User: The target is the PRC barrel domain of ribosome maturation factor RimM from Clostridium botulinum.

Target sequence: EADTHYVVDLVGCMVYDSDNVELGKIFDVISTPSNDVYWIKEPKQLLIPVLKDIVLDINIDNKKIVIKPVRQW

Starting nanobody, numbered sequentially: QVQLQESGGGLVQAGGSLRLSCAASGSIDGIFVMGWYRQAPGKQRELLASIVINGRTLYADSVKDRFTISRDNAKNTVYLQINSLKPEDTAVYYCNSQPAVGYDDENGYWGQGTQVTVSS

Advisor: None of these binders has been made or assayed, so every structure and binding effect here is a prediction.

User: With the starting nanobody as the reference, what do F32Y, G102P and Y103W do together?

Advisor: Binder F32, in CDR1, packs against target I30, T32, V37 and L47. In CDR3, G102 grazes target L47, P49 and W73, while Y103 rests on target K44 and L46. Predicted binding is greatly reduced, with no reliable pose. A buried hydroxyl, a stiffened backbone or a larger ring could each be responsible.

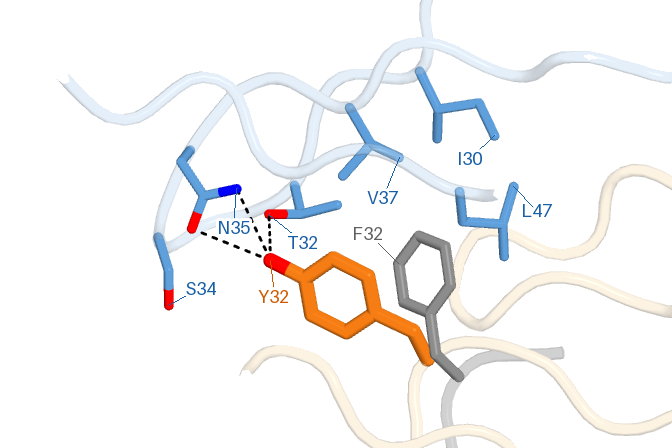
F32Y beside target I30, T32, V37 and L47, with the old side chain gray, the new one orange and target residues blue. These views use one predicted model apiece and draw its polar contacts as dashes; only those that persist from model to model count as bonds in the text.

User: And G102S alone?

Advisor: This glycine only brushes target L47, P49 and W73. Serine is predicted to be harmful, and the pose becomes uncertain. Such light contacts explain little, though this loop may need glycine's flexibility.

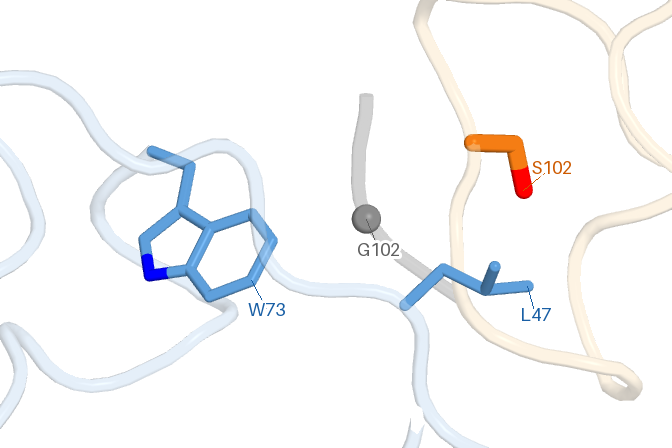
G102S overlaid on the reference pose, near target L47 and W73.

User: What about S50W, R56E and L58D in CDR2?

Advisor: S50 hydrogen-bonds to target Q45, R56 forms a salt bridge with target D28, and L58 lies against target F27, W39 and K41. The mutant is expected to be a far weaker binder, lacking a dependable pose. Plausible causes are crowding at Q45, repulsion from D28 and a charge against aromatic rings.

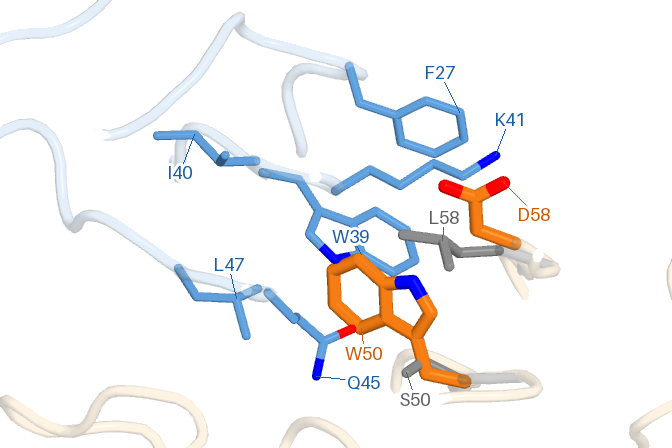
L58D and S50W overlaid on the reference pose, near target F27, W39, K41 and Q45.

User: How does V52W fare?

Advisor: V52, in CDR2, nestles against target I30 and W39. Predicted affinity falls sharply, and no convincing complex emerges. Tryptophan is hydrophobic too, so its bulk is the likely problem.

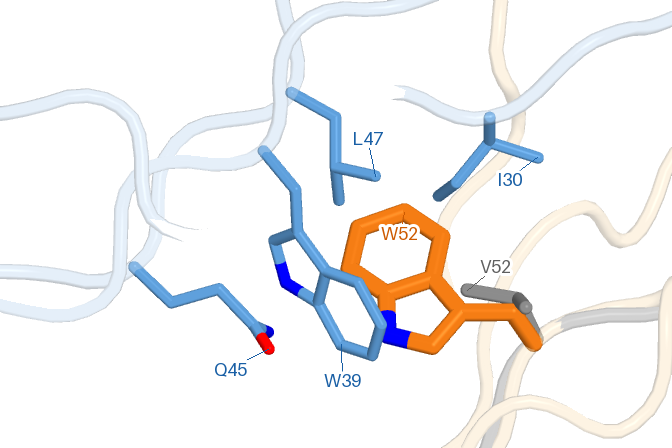
V52W overlaid on the reference pose, near target I30 and W39.

User: What happens with Y103P?

Advisor: The tyrosine ring covers target K44 and L46. Proline is computed to be highly unfavorable, leaving the binding mode unresolved. It removes the ring and restricts the backbone, and either could matter.

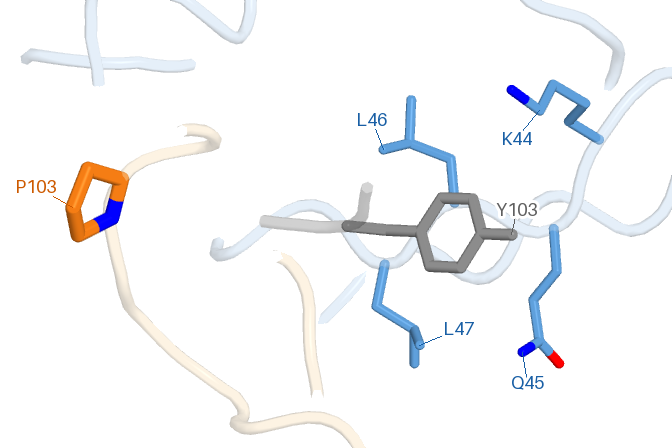
Y103P overlaid on the reference pose, near target K44 and L46.

User: And A100V with V101L?

Advisor: Both CDR3 residues make only glancing contact, A100 with target L47 and P49, V101 with target P49 and W73. The pair is predicted to be helpful, and this mutant becomes the reference. V100 now packs against target V37, and L101 against target P49. Somewhat larger aliphatic groups probably fill spare room on this hydrophobic surface, though their contributions cannot be separated.

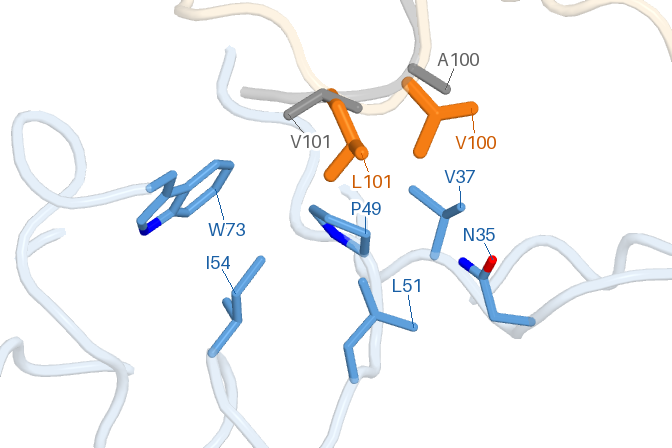
V101L and A100V near target V37, P49 and W73.

User: What do V33A and G102T do?

Advisor: V33, in CDR1, leans on target L47, and G102 skims target L47 and W73. Predicted binding is essentially unchanged, so the reference stays. A33 scarcely reaches L47, and T102 grazes target V70 and W73. The valine's packing seems dispensable, and glycine is not essential at 102 in this setting.

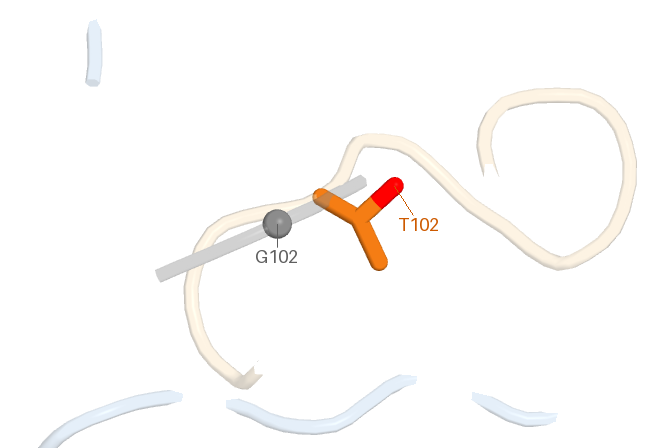
The binder's G102T site.

User: How about R56Y, L58Y and Q98D?

Advisor: R56 packs against target D28 and I30 and pairs with D28's charge. L58 sits on target F27, W39 and K41, while Q98, in CDR3, brushes target L47. Predicted affinity falls steeply, without a trustworthy pose. Losing the salt bridge is one candidate cause, as is crowding at 58.

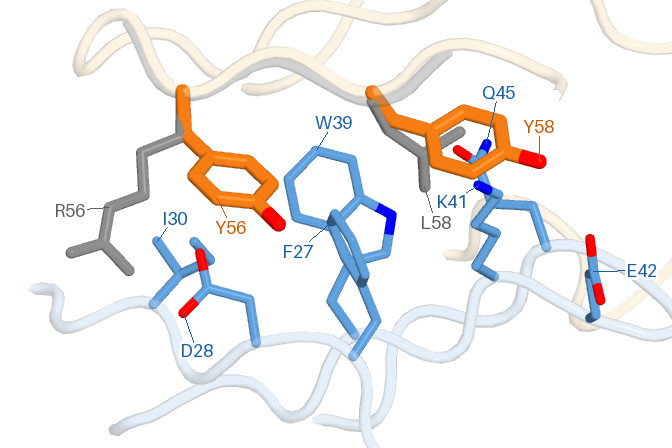
R56Y and L58Y overlaid on the reference pose, near target F27, D28, W39 and K41.

User: And V52T, N54D and L58F, all in CDR2?

Advisor: V52 contacts target I30 and W39, N54 just reaches I30, and L58 meets target F27, W39 and K41. This combination is computed to be strongly unfavorable, and its placement is uncertain. Added polarity near I30 or a rigid ring at 58 might disturb the packing.

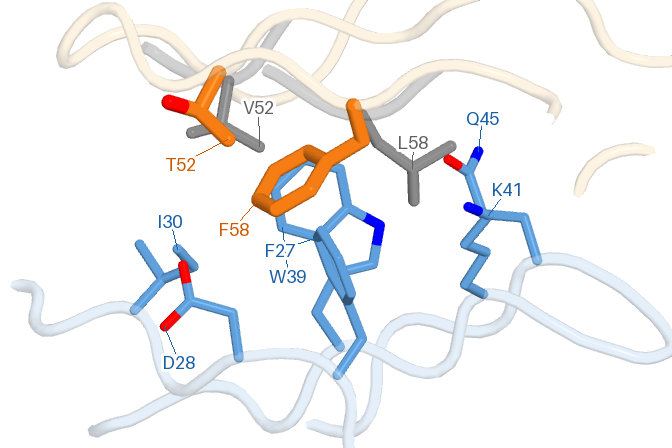
L58F and V52T overlaid on the reference pose, near target F27, I30 and W39.

User: What does V52E do alone?

Advisor: The valine fits against target I30 and W39. Glutamate is predicted to be very harmful, with no credible pose. Burying a charge there is probably costly. Taken with V52W, this suggests the site needs something both compact and nonpolar.

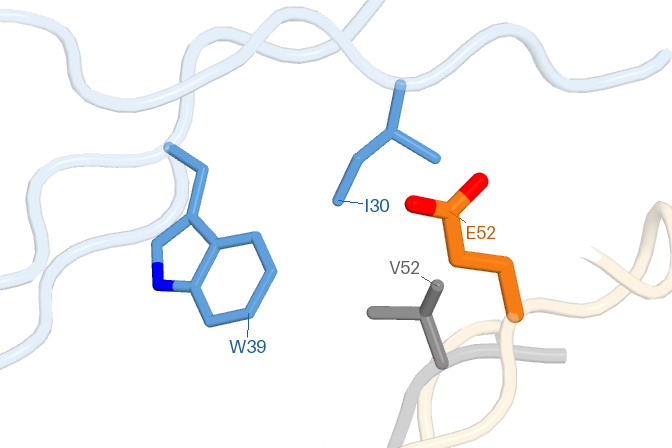
V52E beside target I30 and W39.

User: What about L58W, L101W and D104H?

Advisor: L58 packs against target F27, W39 and K41, L101 against target P49, and D104, in CDR3, lightly touches target Q45. A much weaker binder is expected, and the model finds no firm pose. Either tryptophan may be too big. Every replacement of L58 so far has come with other mutations, so its role remains unproven.

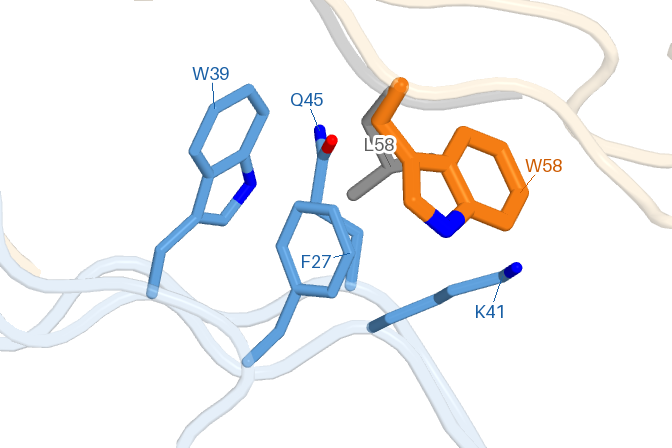
L58W overlaid on the reference pose, near target F27, W39 and K41.

User: And F32H?

Advisor: The phenyl ring sits among target I30, T32, V37 and L47. Predicted binding is severely reduced, and the pose is no longer reliable. Histidine keeps a flat ring, but its polar nitrogens probably suit this largely hydrophobic patch poorly.

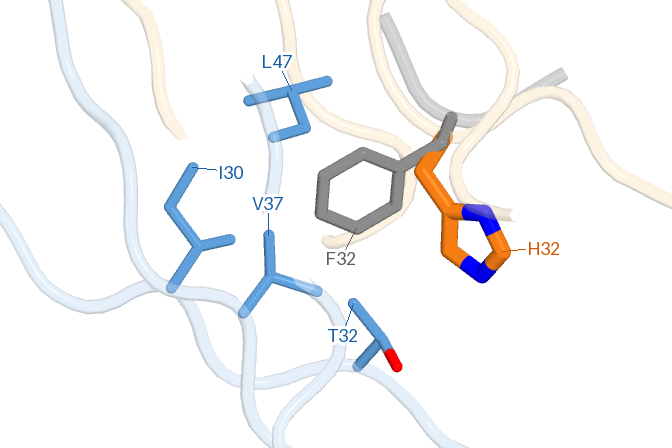
F32H beside target I30, T32, V37 and L47.

User: How do F32Y, S50G and Y59D fare?

Advisor: F32 occupies that same patch, S50 hydrogen-bonds to target Q45, and Y59, in CDR2, bonds to target K41 through its backbone. Together they are computed to be very unfavorable, giving no well-defined complex. F32Y again accompanies a loss, consistent with a dislike of polar rings there, but the missing serine hydroxyl or the new aspartate could also explain it.

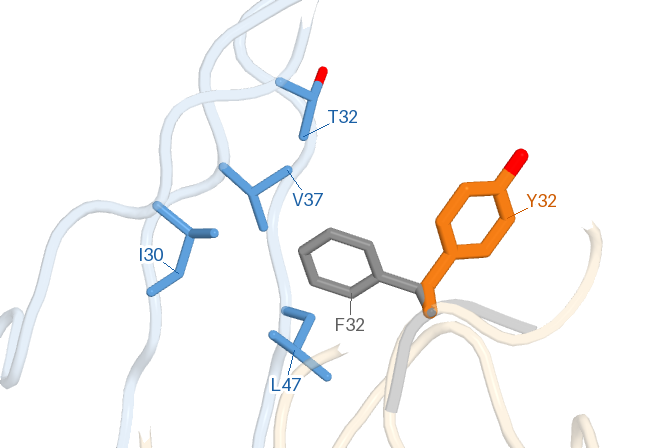
F32Y overlaid on the reference pose, near target I30, T32, V37 and L47.

User: What happens with P99K?

Advisor: P99, in CDR3, has no lasting contact with the target. Predicted affinity rises, making this mutant the reference. K99 makes no steady contact either, but L101 gains packing against target V37 and L47, while V100 loses its contact with V37. Removing proline's constraint may let the loop settle with its leucine better seated.

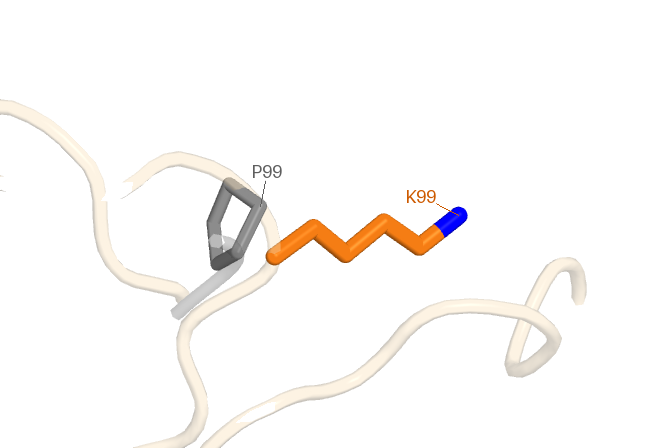
The binder's P99K site.

User: And D29S, V33A and R56K?

Advisor: D29, in CDR1, makes no steady target contact, V33 rests on target L47, and R56 packs against target D28 and I30, with a salt bridge to D28. Predicted binding is improved, and all three carry forward into the reference. S29 stays off the target, and A33 only grazes L47. K56 gives up the I30 packing but keeps the salt bridge and adds a hydrogen bond to the backbone of target V29. Binder D104 also gains one to target Q45. These bonds may explain the gain, but no mutation can be credited individually.

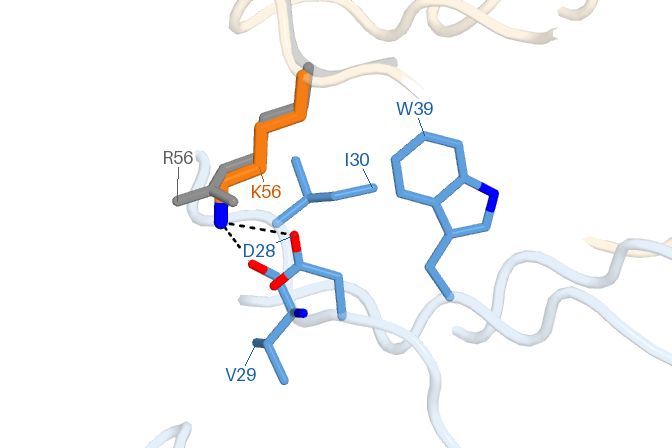
R56K beside target D28, V29 and I30.

User: What does I28T do?

Advisor: I28, in CDR1, has no persistent target contact. The mutation is predicted to be harmless but brings no gain, so the reference is kept. Threonine also stays clear of the target, which probably explains the tolerance.

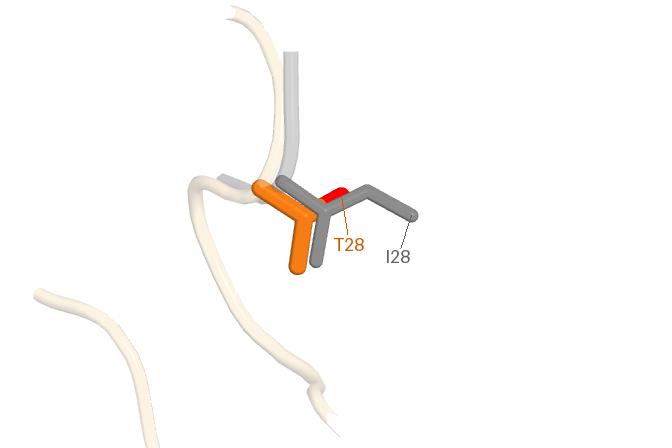
The binder's I28T site.

User: How about G102T with E106D?

Advisor: In the current reference, G102 forms a backbone-to-backbone hydrogen bond with target L47, while E106, in CDR3, makes no steady contact. Predicted affinity falls. T102 loses that bond and merely grazes target V70, and D106 stays off the target. Elsewhere, binder K56 loses its bond to target V29, L101 leaves target V37, and the binder's framework L47 leaves target Q45.

New contacts of binder K56 with target I30, Q98 with target Q45 and V100 with target P49 apparently do not compensate. Threonine may have been tolerated earlier because there was no backbone bond to lose, though E106D could contribute.

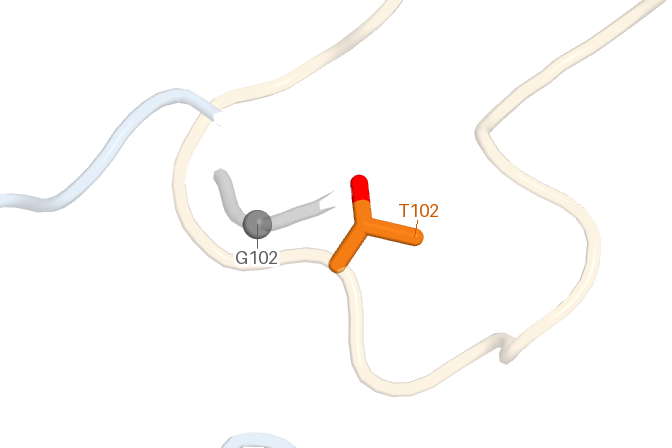
The binder's G102T site, with the reference overlaid on the mutant's pose.

User: And V52K with D105Q?

Advisor: V52 packs against target I30 and W39, and D105, in CDR3, forms a salt bridge with target K44. The mutant is expected to be a far weaker binder, with no dependable pose. Lysine puts a long, charged chain at a site that seems to favor compact nonpolar ones, and glutamine removes an ion pair. Either could be responsible.

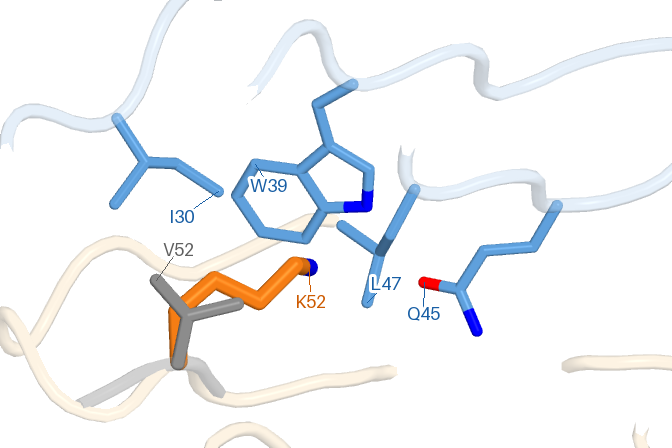
V52K overlaid on the reference pose, near target I30 and W39.

User: Which design is best overall?

Advisor: The one carrying D29S, V33A, R56K, P99K, A100V and V101L. Its predicted binding is greatly improved over the start, and its interface is modelled with confidence.

Final sequence: QVQLQESGGGLVQAGGSLRLSCAASGSISGIFAMGWYRQAPGKQRELLASIVINGKTLYADSVKDRFTISRDNAKNTVYLQINSLKPEDTAVYYCNSQKVLGYDDENGYWGQGTQVTVSS

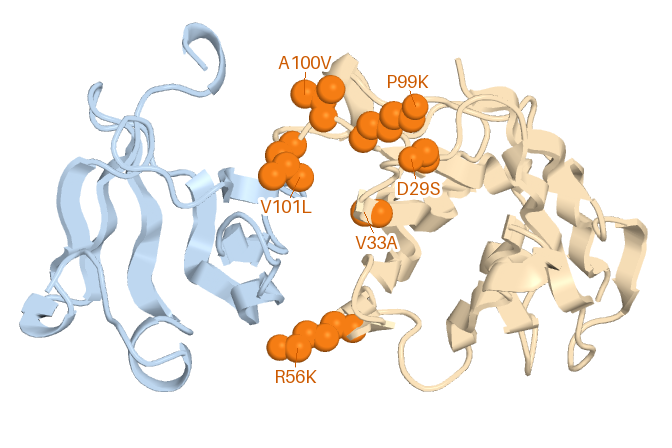
The whole final complex, with the target pale blue, the binder pale orange and side chains that differ from the start as orange spheres.

User: What does this target want from a binder?

Advisor: The predictions favor well-fitted hydrophobic side chains on the target's strands. These are phenylalanine at binder 32 against target I30, V37 and L47, compact valine at 52 against target I30 and W39, and leucine at 101 against target V37, L47 and P49. Tyrosine at 103 covers target K44, L46 and V70. Leucine at 58, against target F27 and W39, also looks worth keeping, although it was never changed alone.

Around these, the models favor a positive residue at binder 56 for target D28, acidic D61 and D105 for target K41 and K44, and hydrogen bonds from S50 and D104 to target Q45. Glycine at 102 appears to help the CDR3 backbone pair with target L47. Binder 28 and 33 seem forgiving.

The predictions disfavor polar rings at binder 32, bulk or charge at 52, and proline at 99 or 103.